The target is a peptidase M48 domain-containing protein from Pseudomonadota.

Target sequence: MKYLILIILLTLNLNAKAESVPEIADPKLNDVALAIYVEGEIVILYNPNFCNMLGPLVCKFFLAHEYGHINLGHVLTGTYSAQTDLEADCWAVKNAPLLHVQAAHQHFLKDGFMGNWPHGTGVKRAERMSYCSAF

Starting minibinder: MVLIYVAYNFNDEKSKEKALEKLEEIKEELKDYKDIRVYFFGKDPEKEDYVQIYAFDEDGNLIAEYKN

Structure prediction before any mutation:
């Protein structure tokens, strides 16, 4: 009976999307947000100043991108590339509220041809958000 | 100009059919605007026939919506 209860609890955890992890403000972070593995836990660091500049909806999309890395296993495997960044964006598109997705899409369109690796240009990033059906 | 954001489950034909139906209703509602752009986003909800649509004017104001 006791290991039947354990199986039920493990099954419930495996079937759910990851619960929220600790989100820790780091005003010195050189990114909007970053999922990291620290002392046996996954946490998300975020820069509160960059989030304030982006506004709450766009900031929430950047957090959802980090949850994409967490849920797709990129943090624990250390696999970061243009492909895993695309997968994290598409995870965020599929799982974040549409208003957050809309705000981020408009933000990236206004960013135009500016951007950084591995995300690509703002226009290119906005375009690929519409093609996330491949995942 | 109007920007229409449509979310549906790309793996659910009922979701797609309802999304296109409601999109056409909203486009008719907004037919007096000069230009309409539509963006489609796939979502993976628990709900069957899931649809959300938001329409925005040039200033970012929400001017039409549908969600089930």
């Amino acid at each position: 009976m006791k290991y039947l209860i354990l199986i039920i609890l493990l099954t419930l955890n495996l079937n759910a999307k990851a619960e929220s992890v600790p989100e820790i403000a780091d005003p010195k972070l050189n990114d909007v947000a970053l999922a990291i593995y620290v002392e046996g836990e996954i946490v998300i660091l975020y820069n509160p100043n960059f989030c304030n500049m982006l506004g709450p909806l766009v900031c929430k999309f950047f957090l959802a991108h980090e949850y994409g890395h967490i849920n797709l296993g990129h943090v624990l495997t250390g696999t970061y590339s243009a492909q895993t960044d695309l997968e994290a964006d598409c995870w965020a598109v599929k799982n974040a509220p549409l208003l957050h997705v809309q705000a981020a899409h408009q933000h990236f369109l206004k960013d135009g041809f500016m951007g950084n690796w591995p995300h690509g240009t703002g226009v290119k990033r906005a375009e690929r958000m519409s093609y996330c059906s491949a995942f | 100009m109007v920007l229409i954001y449509v979310a549906y489950n790309f793996n659910d034909e009922k979701s797609k059919e309802k999304a296109l139906e409601k999109l056409e209703e909203i486009k008719e509602e907004l037919k007096d605007y000069k230009d309409i752009r539509v963006y489609f986003f796939g979502k993976d909800p628990e709900k069957e026939d899931y649809v959300q649509i938001y329409a925005f004017d040039e200033d970012g104001n929400l001017i039409a919506e549908y969600k089930n």

Every structure and binding outcome here comes from computation, not from experiment.

## Step 1: F10L, K43W and F56N

The binder's Lys43 hydrogen-bonds to the backbone of target Val93 and Ala96 and lies against target Lys94 and Leu98. Binder Phe10 and Phe56 touch the target's Ser133 and Gln102, respectively. With all three replaced, computed binding drops sharply, so the starting design remains the parent, the best design so far.

The variant has no reliable pose. Tryptophan probably cannot reproduce lysine's hydrogen bonds, though any of the mutations could contribute.

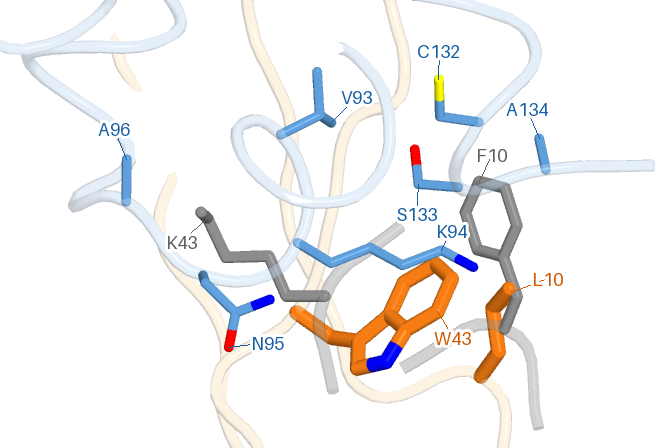
K43W and F10L near target Val93, Lys94, Ala96 and Ser133, with old side chains in gray, new ones in orange and target residues in blue. The close-ups each come from a single predicted structure, whose polar contacts are dashed; the description keeps to bonds found in a majority of the models.

## Step 2: Y54K and F56M

Both mutations remove rings from the binder's third strand, where Tyr54 covers target Leu98 and Leu99 and Phe56 meets target Gln102. The result is a poorer predicted binder, and the parent stays.

Its placement on the target is uncertain. A charged lysine seems an awkward partner for two leucines, and losing the ring at 56 may also matter.

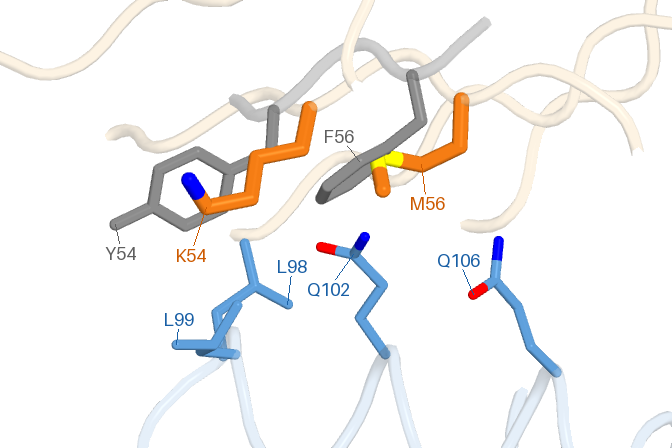
Y54K and F56M beside target Leu98, Leu99 and Gln102.

## Step 3: K43I and Y54N

Isoleucine replaces the lysine that bonds to the target backbone, and asparagine replaces the tyrosine over the target's leucine pair. The variant is predicted to bind much worse and is dropped.

No convincing complex emerges. Either change could be costly: isoleucine's side chain cannot donate hydrogen bonds, and asparagine offers little hydrophobic surface.

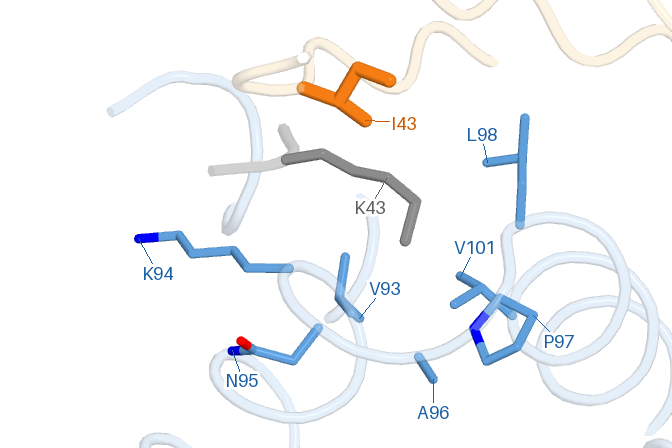
K43I among target Val93, Lys94, Ala96 and Leu98.

## Step 4: F40I and Y54L

Phe40, on the binder's second strand, only grazes target Ser130, while Tyr54 rests on target Leu98 and Leu99. Making both aliphatic is predicted to improve binding greatly, and this design becomes the parent.

Ile40 and Leu54 keep the same partners, but binder Asp44 now settles against target Lys94 and forms a backbone-to-backbone hydrogen bond with it. Leucine suits a leucine patch, and Ile40 may alter how its strand sits. This step cannot divide the credit.

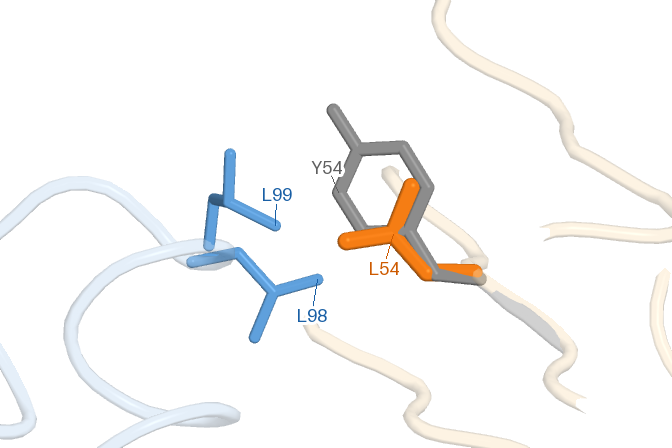
Y54L against target Leu98 and Leu99.

## Step 5: L3I and K43I

Binder Leu3, which just brushes target Gln106, becomes isoleucine, as does the backbone-bonding Lys43. Computed binding falls steeply, and neither mutation is kept.

The model cannot place this variant with confidence. Both designs carrying K43I have fared alike, which suggests that the lysine's amino group matters, although neither tests it alone.

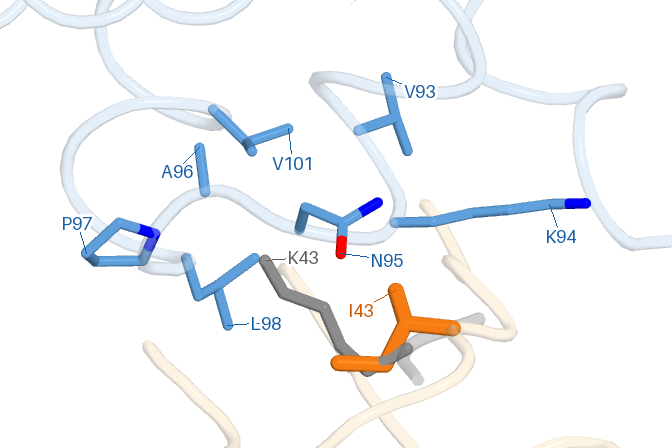
K43I beside the target stretch from Val93 to Leu98.

## Step 6: K43A and D44Q

Here Lys43, which reaches target Val93 and Ala96, shrinks to alanine, and Asp44, which rests on target Lys94, becomes glutamine. The pair is predicted to impair binding, leaving the parent in place.

Gln44 preserves the contact and the main-chain hydrogen bond, which needs no particular side chain. Ala43 loses the lysine's bonds and hardly reaches target Lys94, making it the likelier cause.

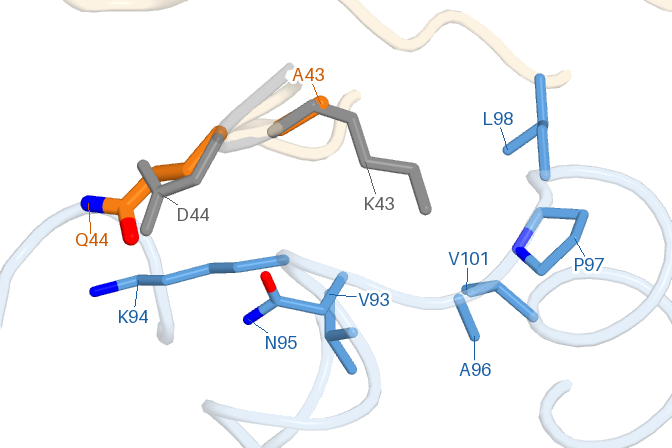
K43A and D44Q near target Val93, Lys94 and Ala96.

## Step 7: F10I, I40F and G42A

In the parent, Phe10 touches target Ser133, Ile40 grazes target Ser130, and Gly42 skims target Val93, Lys94 and Ser133. The triple mutant is a poorer predicted binder and is set aside.

Ile10 and Ala42 both contact target Ser133, and Phe40 stays peripheral, but binder Asp44 stops packing against target Lys94. The added methyl or the restored ring may nudge the second strand out of position.

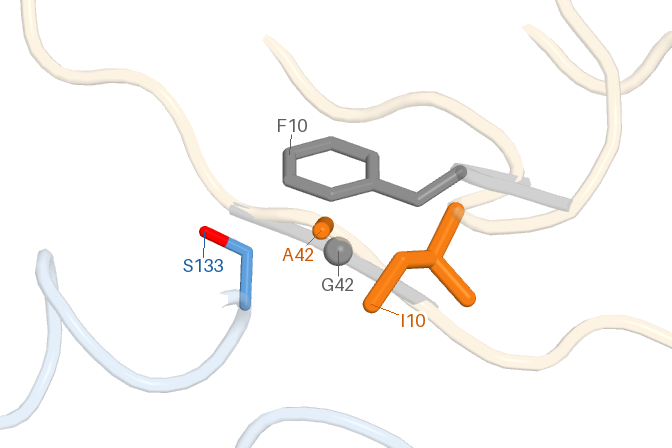
G42A and F10I next to target Ser133.

## Step 8: L3Q and D12N

Binder Leu3 makes only glancing contact with target Gln106, and the loop residue Asp12 has no consistent target partner. With both changed to amides, computed binding goes up, and the two mutations are carried forward.

Gln3 now hydrogen-bonds to target Gln106, while binder Tyr5 gives up its packing on that residue but keeps its hydrogen bond. Two glutamines can readily pair donor with acceptor, so this is a plausible source of the gain, though Asn12 could help indirectly.

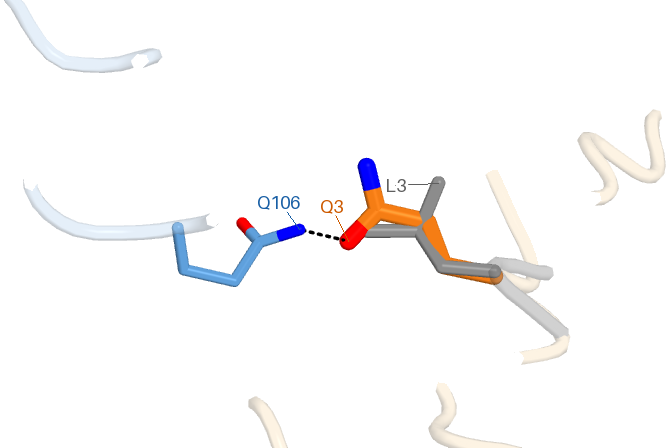
L3Q beside target Gln106.

## Step 9: L54Y and N61K

Leu54, on target Leu98 and Leu99, returns to tyrosine, and Asn61, in a binder loop with no regular target contact, becomes lysine. This variant is predicted to bind worse, so the parent stands.

Tyr54 touches the same leucines and Lys61 finds no partner. The contacts do not explain the loss.

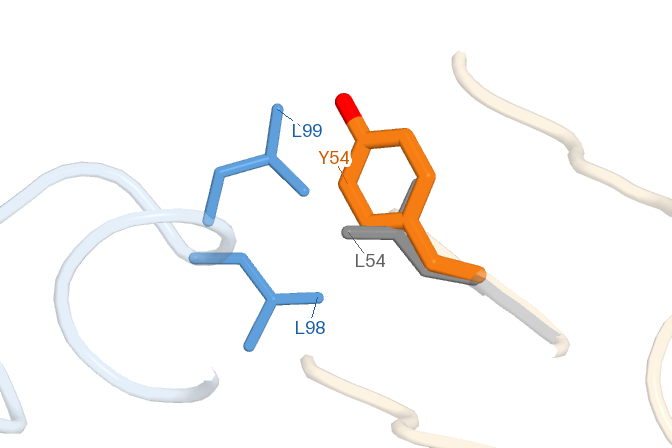
L54Y over target Leu98 and Leu99.

## Step 10: F10D and Q52L

In the current parent, Phe10 lies against target Ala134 and Gln52 against target Leu98. Swapping in aspartate and leucine lowers computed binding, and the variant is discarded.

Asp10 makes a salt bridge with target Lys94, Leu52 keeps the leucine contact, and the backbone of binder Gly42 bonds to target Ser133. However, binder Asp44 loses its packing on Lys94. A new salt bridge need not be a net gain, perhaps because charged groups must shed water to form it.

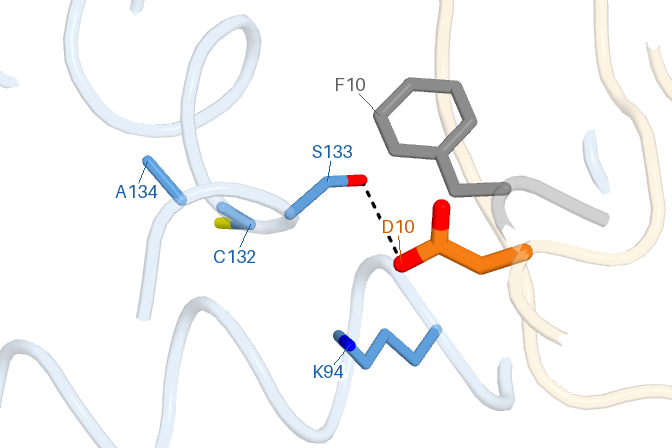
F10D near target Lys94, Ser133 and Ala134.

## Step 11: Y5F and I40F

Binder Tyr5 leans on target Gln102 and His105 and hydrogen-bonds to His105 and Gln106. It loses its hydroxyl here, while Ile40, at the fringe of target Ser130, reverts to phenylalanine. The design is a far poorer predicted binder and goes no further.

There is no dependable pose to inspect. Phenylalanine cannot make tyrosine's side-chain hydrogen bonds, a likely cost, but I40F also undoes part of step 4.

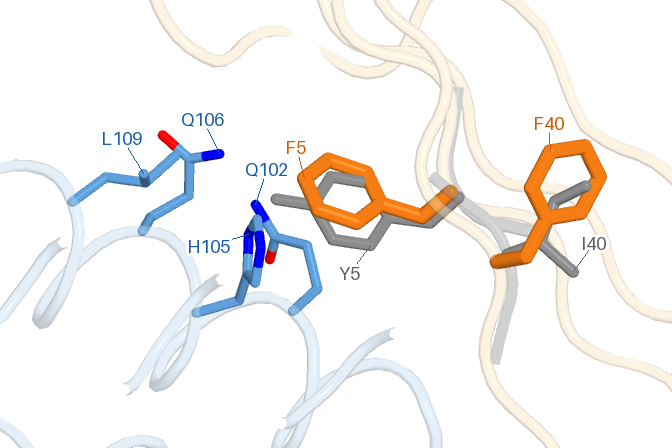
Y5F and I40F, shown with target Gln102, His105 and Gln106.

## Step 12: L54M and F56H

Methionine takes over from Leu54 on the target's leucine pair, and histidine from Phe56 on target Gln102. Computed binding goes down, and the parent is retained.

Met54 reaches both leucines and Gln102. His56 trades packing for a hydrogen bond to Gln102, and binder Tyr5 loses its bond to target Gln106. The new contacts apparently fail to repay what is lost.

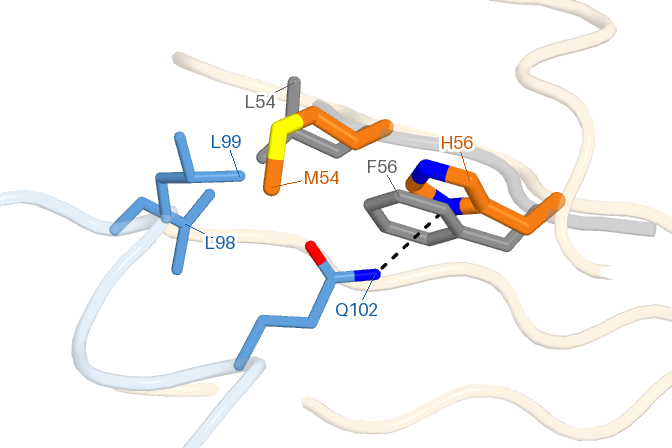
L54M and F56H facing target Leu98, Leu99 and Gln102.

## Step 13: N11E and F56Q

Binder Asn11 has no lasting target contact, while Phe56 lays its ring on target Gln102. These mutations are predicted to impair binding severely and are not kept.

Gln56 both touches and hydrogen-bonds to Gln102, and Glu11 stays off the interface, so the contacts do not account for the drop. Together with step 12, the result hints that position 56 prefers a nonpolar ring, although the new charge at 11 may contribute.

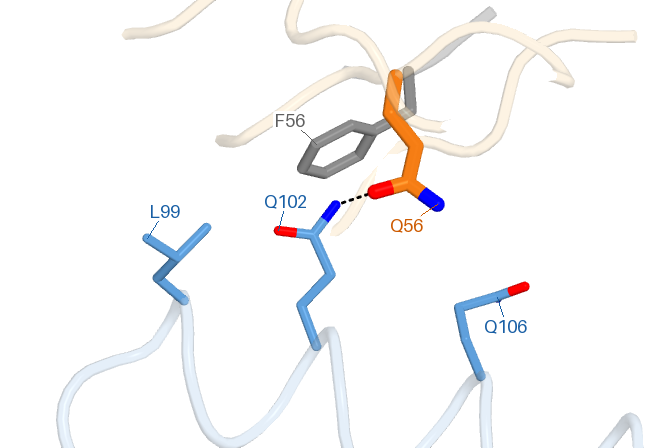
F56Q near target Leu99, Gln102 and Gln106.

## Step 14: Y39Q and F41L

Binder Phe41 nestles among target Val93, Val101, His105, Met129 and Ser130, and binder Tyr39 also rests on His105. Without these rings, computed binding plunges, and the parent is unchanged.

Leu41 and Gln39 make only faint contacts, and binder Gln3 loses its bond to target Gln106. Leucine is hydrophobic, but probably too small to fill this largely nonpolar pocket. The missing tyrosine may add to the damage.

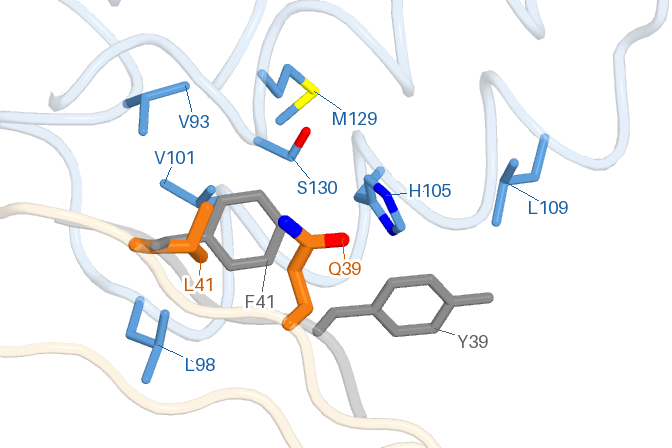
F41L and Y39Q among target Val93, Val101, His105 and Met129.

## Step 15: Y5F and Q52P

Tyr5 again loses the hydroxyl that can bond to target His105 and Gln106, this time as Gln52, against target Leu98, becomes proline. The variant is predicted to bind far worse and is rejected.

No trustworthy pose is found. That fits a role for the hydroxyl, but proline lacks a backbone NH and could itself disrupt the binder's third strand.

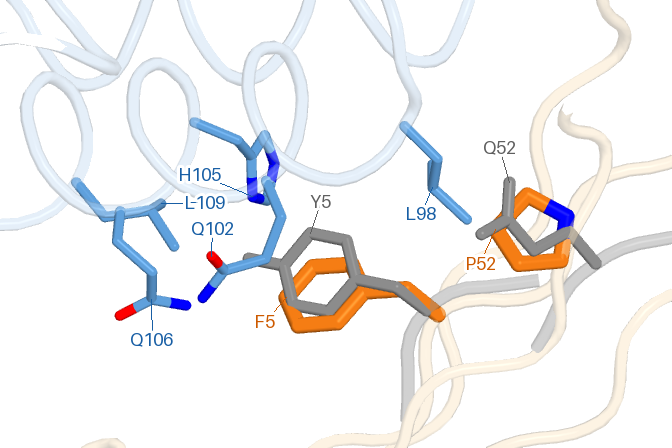
Y5F and Q52P, with the variant overlaid on the parent's pose, near target Leu98, His105 and Gln106.

## Step 16: A7G, E13P and L54Y

Binder Ala7 touches target Leu98, Leu54 covers both target leucines, and Glu13, in the binder's helix, has no stable target partner. With all three mutated, predicted binding is about the same, so the parent stays.

Tyr54 holds the leucine pair, while binder Gly7 and Gln52 no longer press on Leu98. Tyrosine seems better tolerated than in step 9, possibly because glycine makes room for it, though the other mutations differ too.

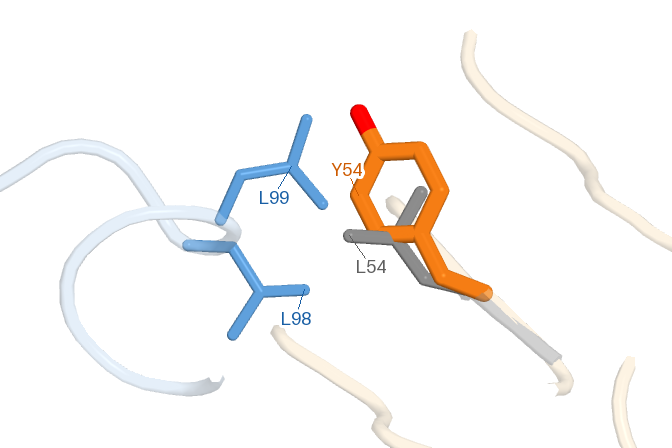
L54Y alongside target Leu98 and Leu99.

## Step 17: Q3D and A7V

Gln3, hydrogen-bonded to target Gln106, becomes aspartate, and Ala7, against target Leu98, grows to valine. This makes a much poorer predicted binder, and both changes are dropped.

The new residues keep those contacts, but binder Lys43 loses its hydrogen bond to target Val93. Valine's branched bulk may prop the surfaces apart, although the charge on Asp3 cannot be ruled out.

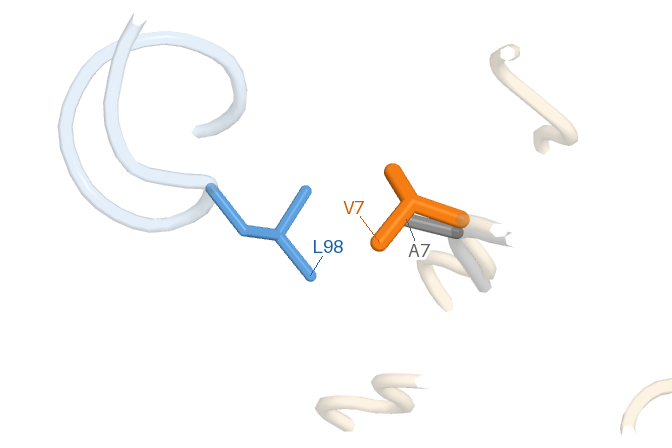
A7V against target Leu98.

## Step 18: A7G, F10Q and L54Y

Ala7 and Leu54, both at the target's leucine patch, change as in step 16, while Phe10, on target Ala134, becomes glutamine. The design is predicted to bind better and becomes the parent.

Tyr54 covers the leucines, Gly7 scarcely meets Leu98, and Gln10 lies against target Lys94. Binder Tyr8 gains a hydrogen bond to the backbone of target Ala134 and, with binder Lys16, packs against target Phe135. Binder Phe41 and Gln52 ease off target Ser130 and Leu98, respectively.

Comparison with step 16 points to F10Q, which may free space for the target's C-terminal tail, but the absence of Pro13 could also matter.

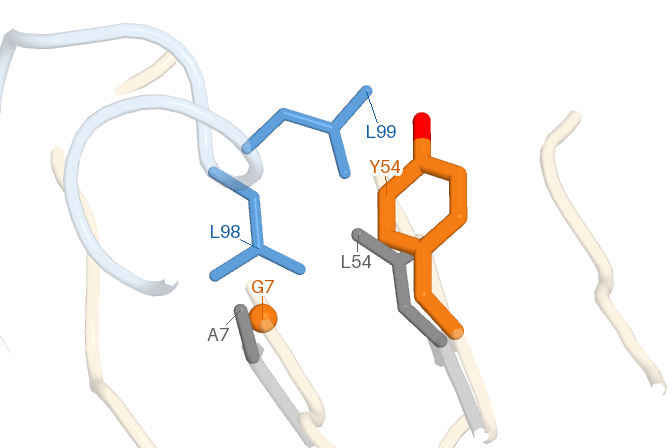
L54Y and A7G beside target Leu98 and Leu99.

## Step 19: D44G and Q52V

Binder Asp44 packs against target Lys94 and shares a backbone hydrogen bond with it, while Gln52 now only skirts target Leu98. With glycine and valine in their places, computed binding falls a long way, and the parent is kept.

Val52 gains contact with Leu98 and Gly44 retains the hydrogen bond, but neither Gly44 nor binder Lys43 packs against Lys94. Glycine may leave this loop too flexible, though its effect is not isolated.

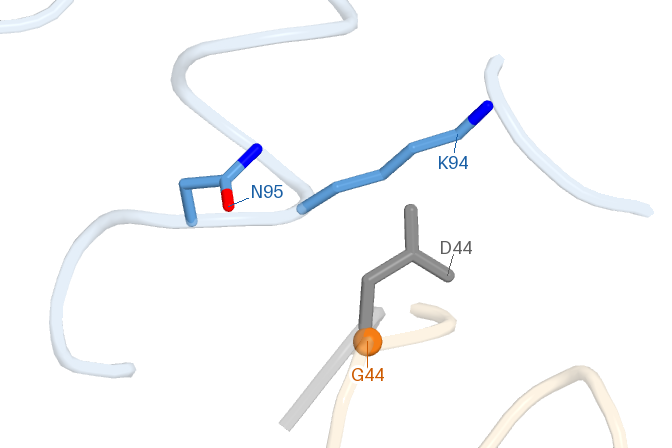
D44G next to target Lys94 and Asn95.

## The resulting design

The best design comes from step 18 and is a far better predicted binder than the start, with a confidently modelled interface. It carries L3Q, A7G, F10Q, D12N and F40I, with position 54 back at tyrosine.

Final sequence: MVQIYVGYNQNNEKSKEKALEKLEEIKEELKDYKDIRVYIFGKDPEKEDYVQIYAFDEDGNLIAEYKN

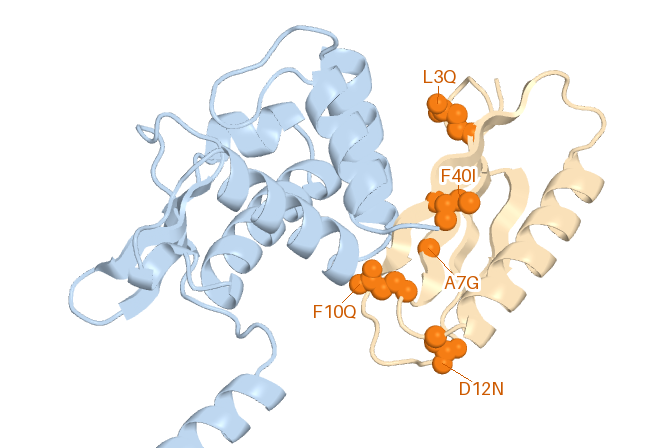
The whole final complex, with the target in pale blue, the binder in pale orange and side chains that differ from the start as orange spheres.

## What this target wants

The predictions favor a binder sheet that presents aromatic side chains to the target's helices. Phe41 fills the pocket formed by target Val93, Val101, His105 and Met129, Tyr39 flanks that histidine, Phe56 covers target Gln102, and Tyr5 hydrogen-bonds to target His105 and Gln106. Position 54 needs hydrophobic surface for target Leu98 and Leu99, supplied by leucine or, with glycine at 7, by tyrosine.

Around that core, they favor well-placed polar residues: Lys43 for the backbone of target Val93 and Ala96, Asp44 and Gln10 against target Lys94, and Gln3 for target Gln106. In the best model, binder Tyr8, Lys16, Leu20 and Ile40 also gather around target Phe135.

They argue against replacing Lys43, removing the Tyr5 hydroxyl, shrinking Phe41, making position 54 or 56 strongly polar, adding bulk at 7 or putting glycine at 44. Since every step combines mutations, these preferences are inferences. Across them, an extra hydrogen bond or salt bridge does not guarantee better predicted binding, especially when it costs an existing contact.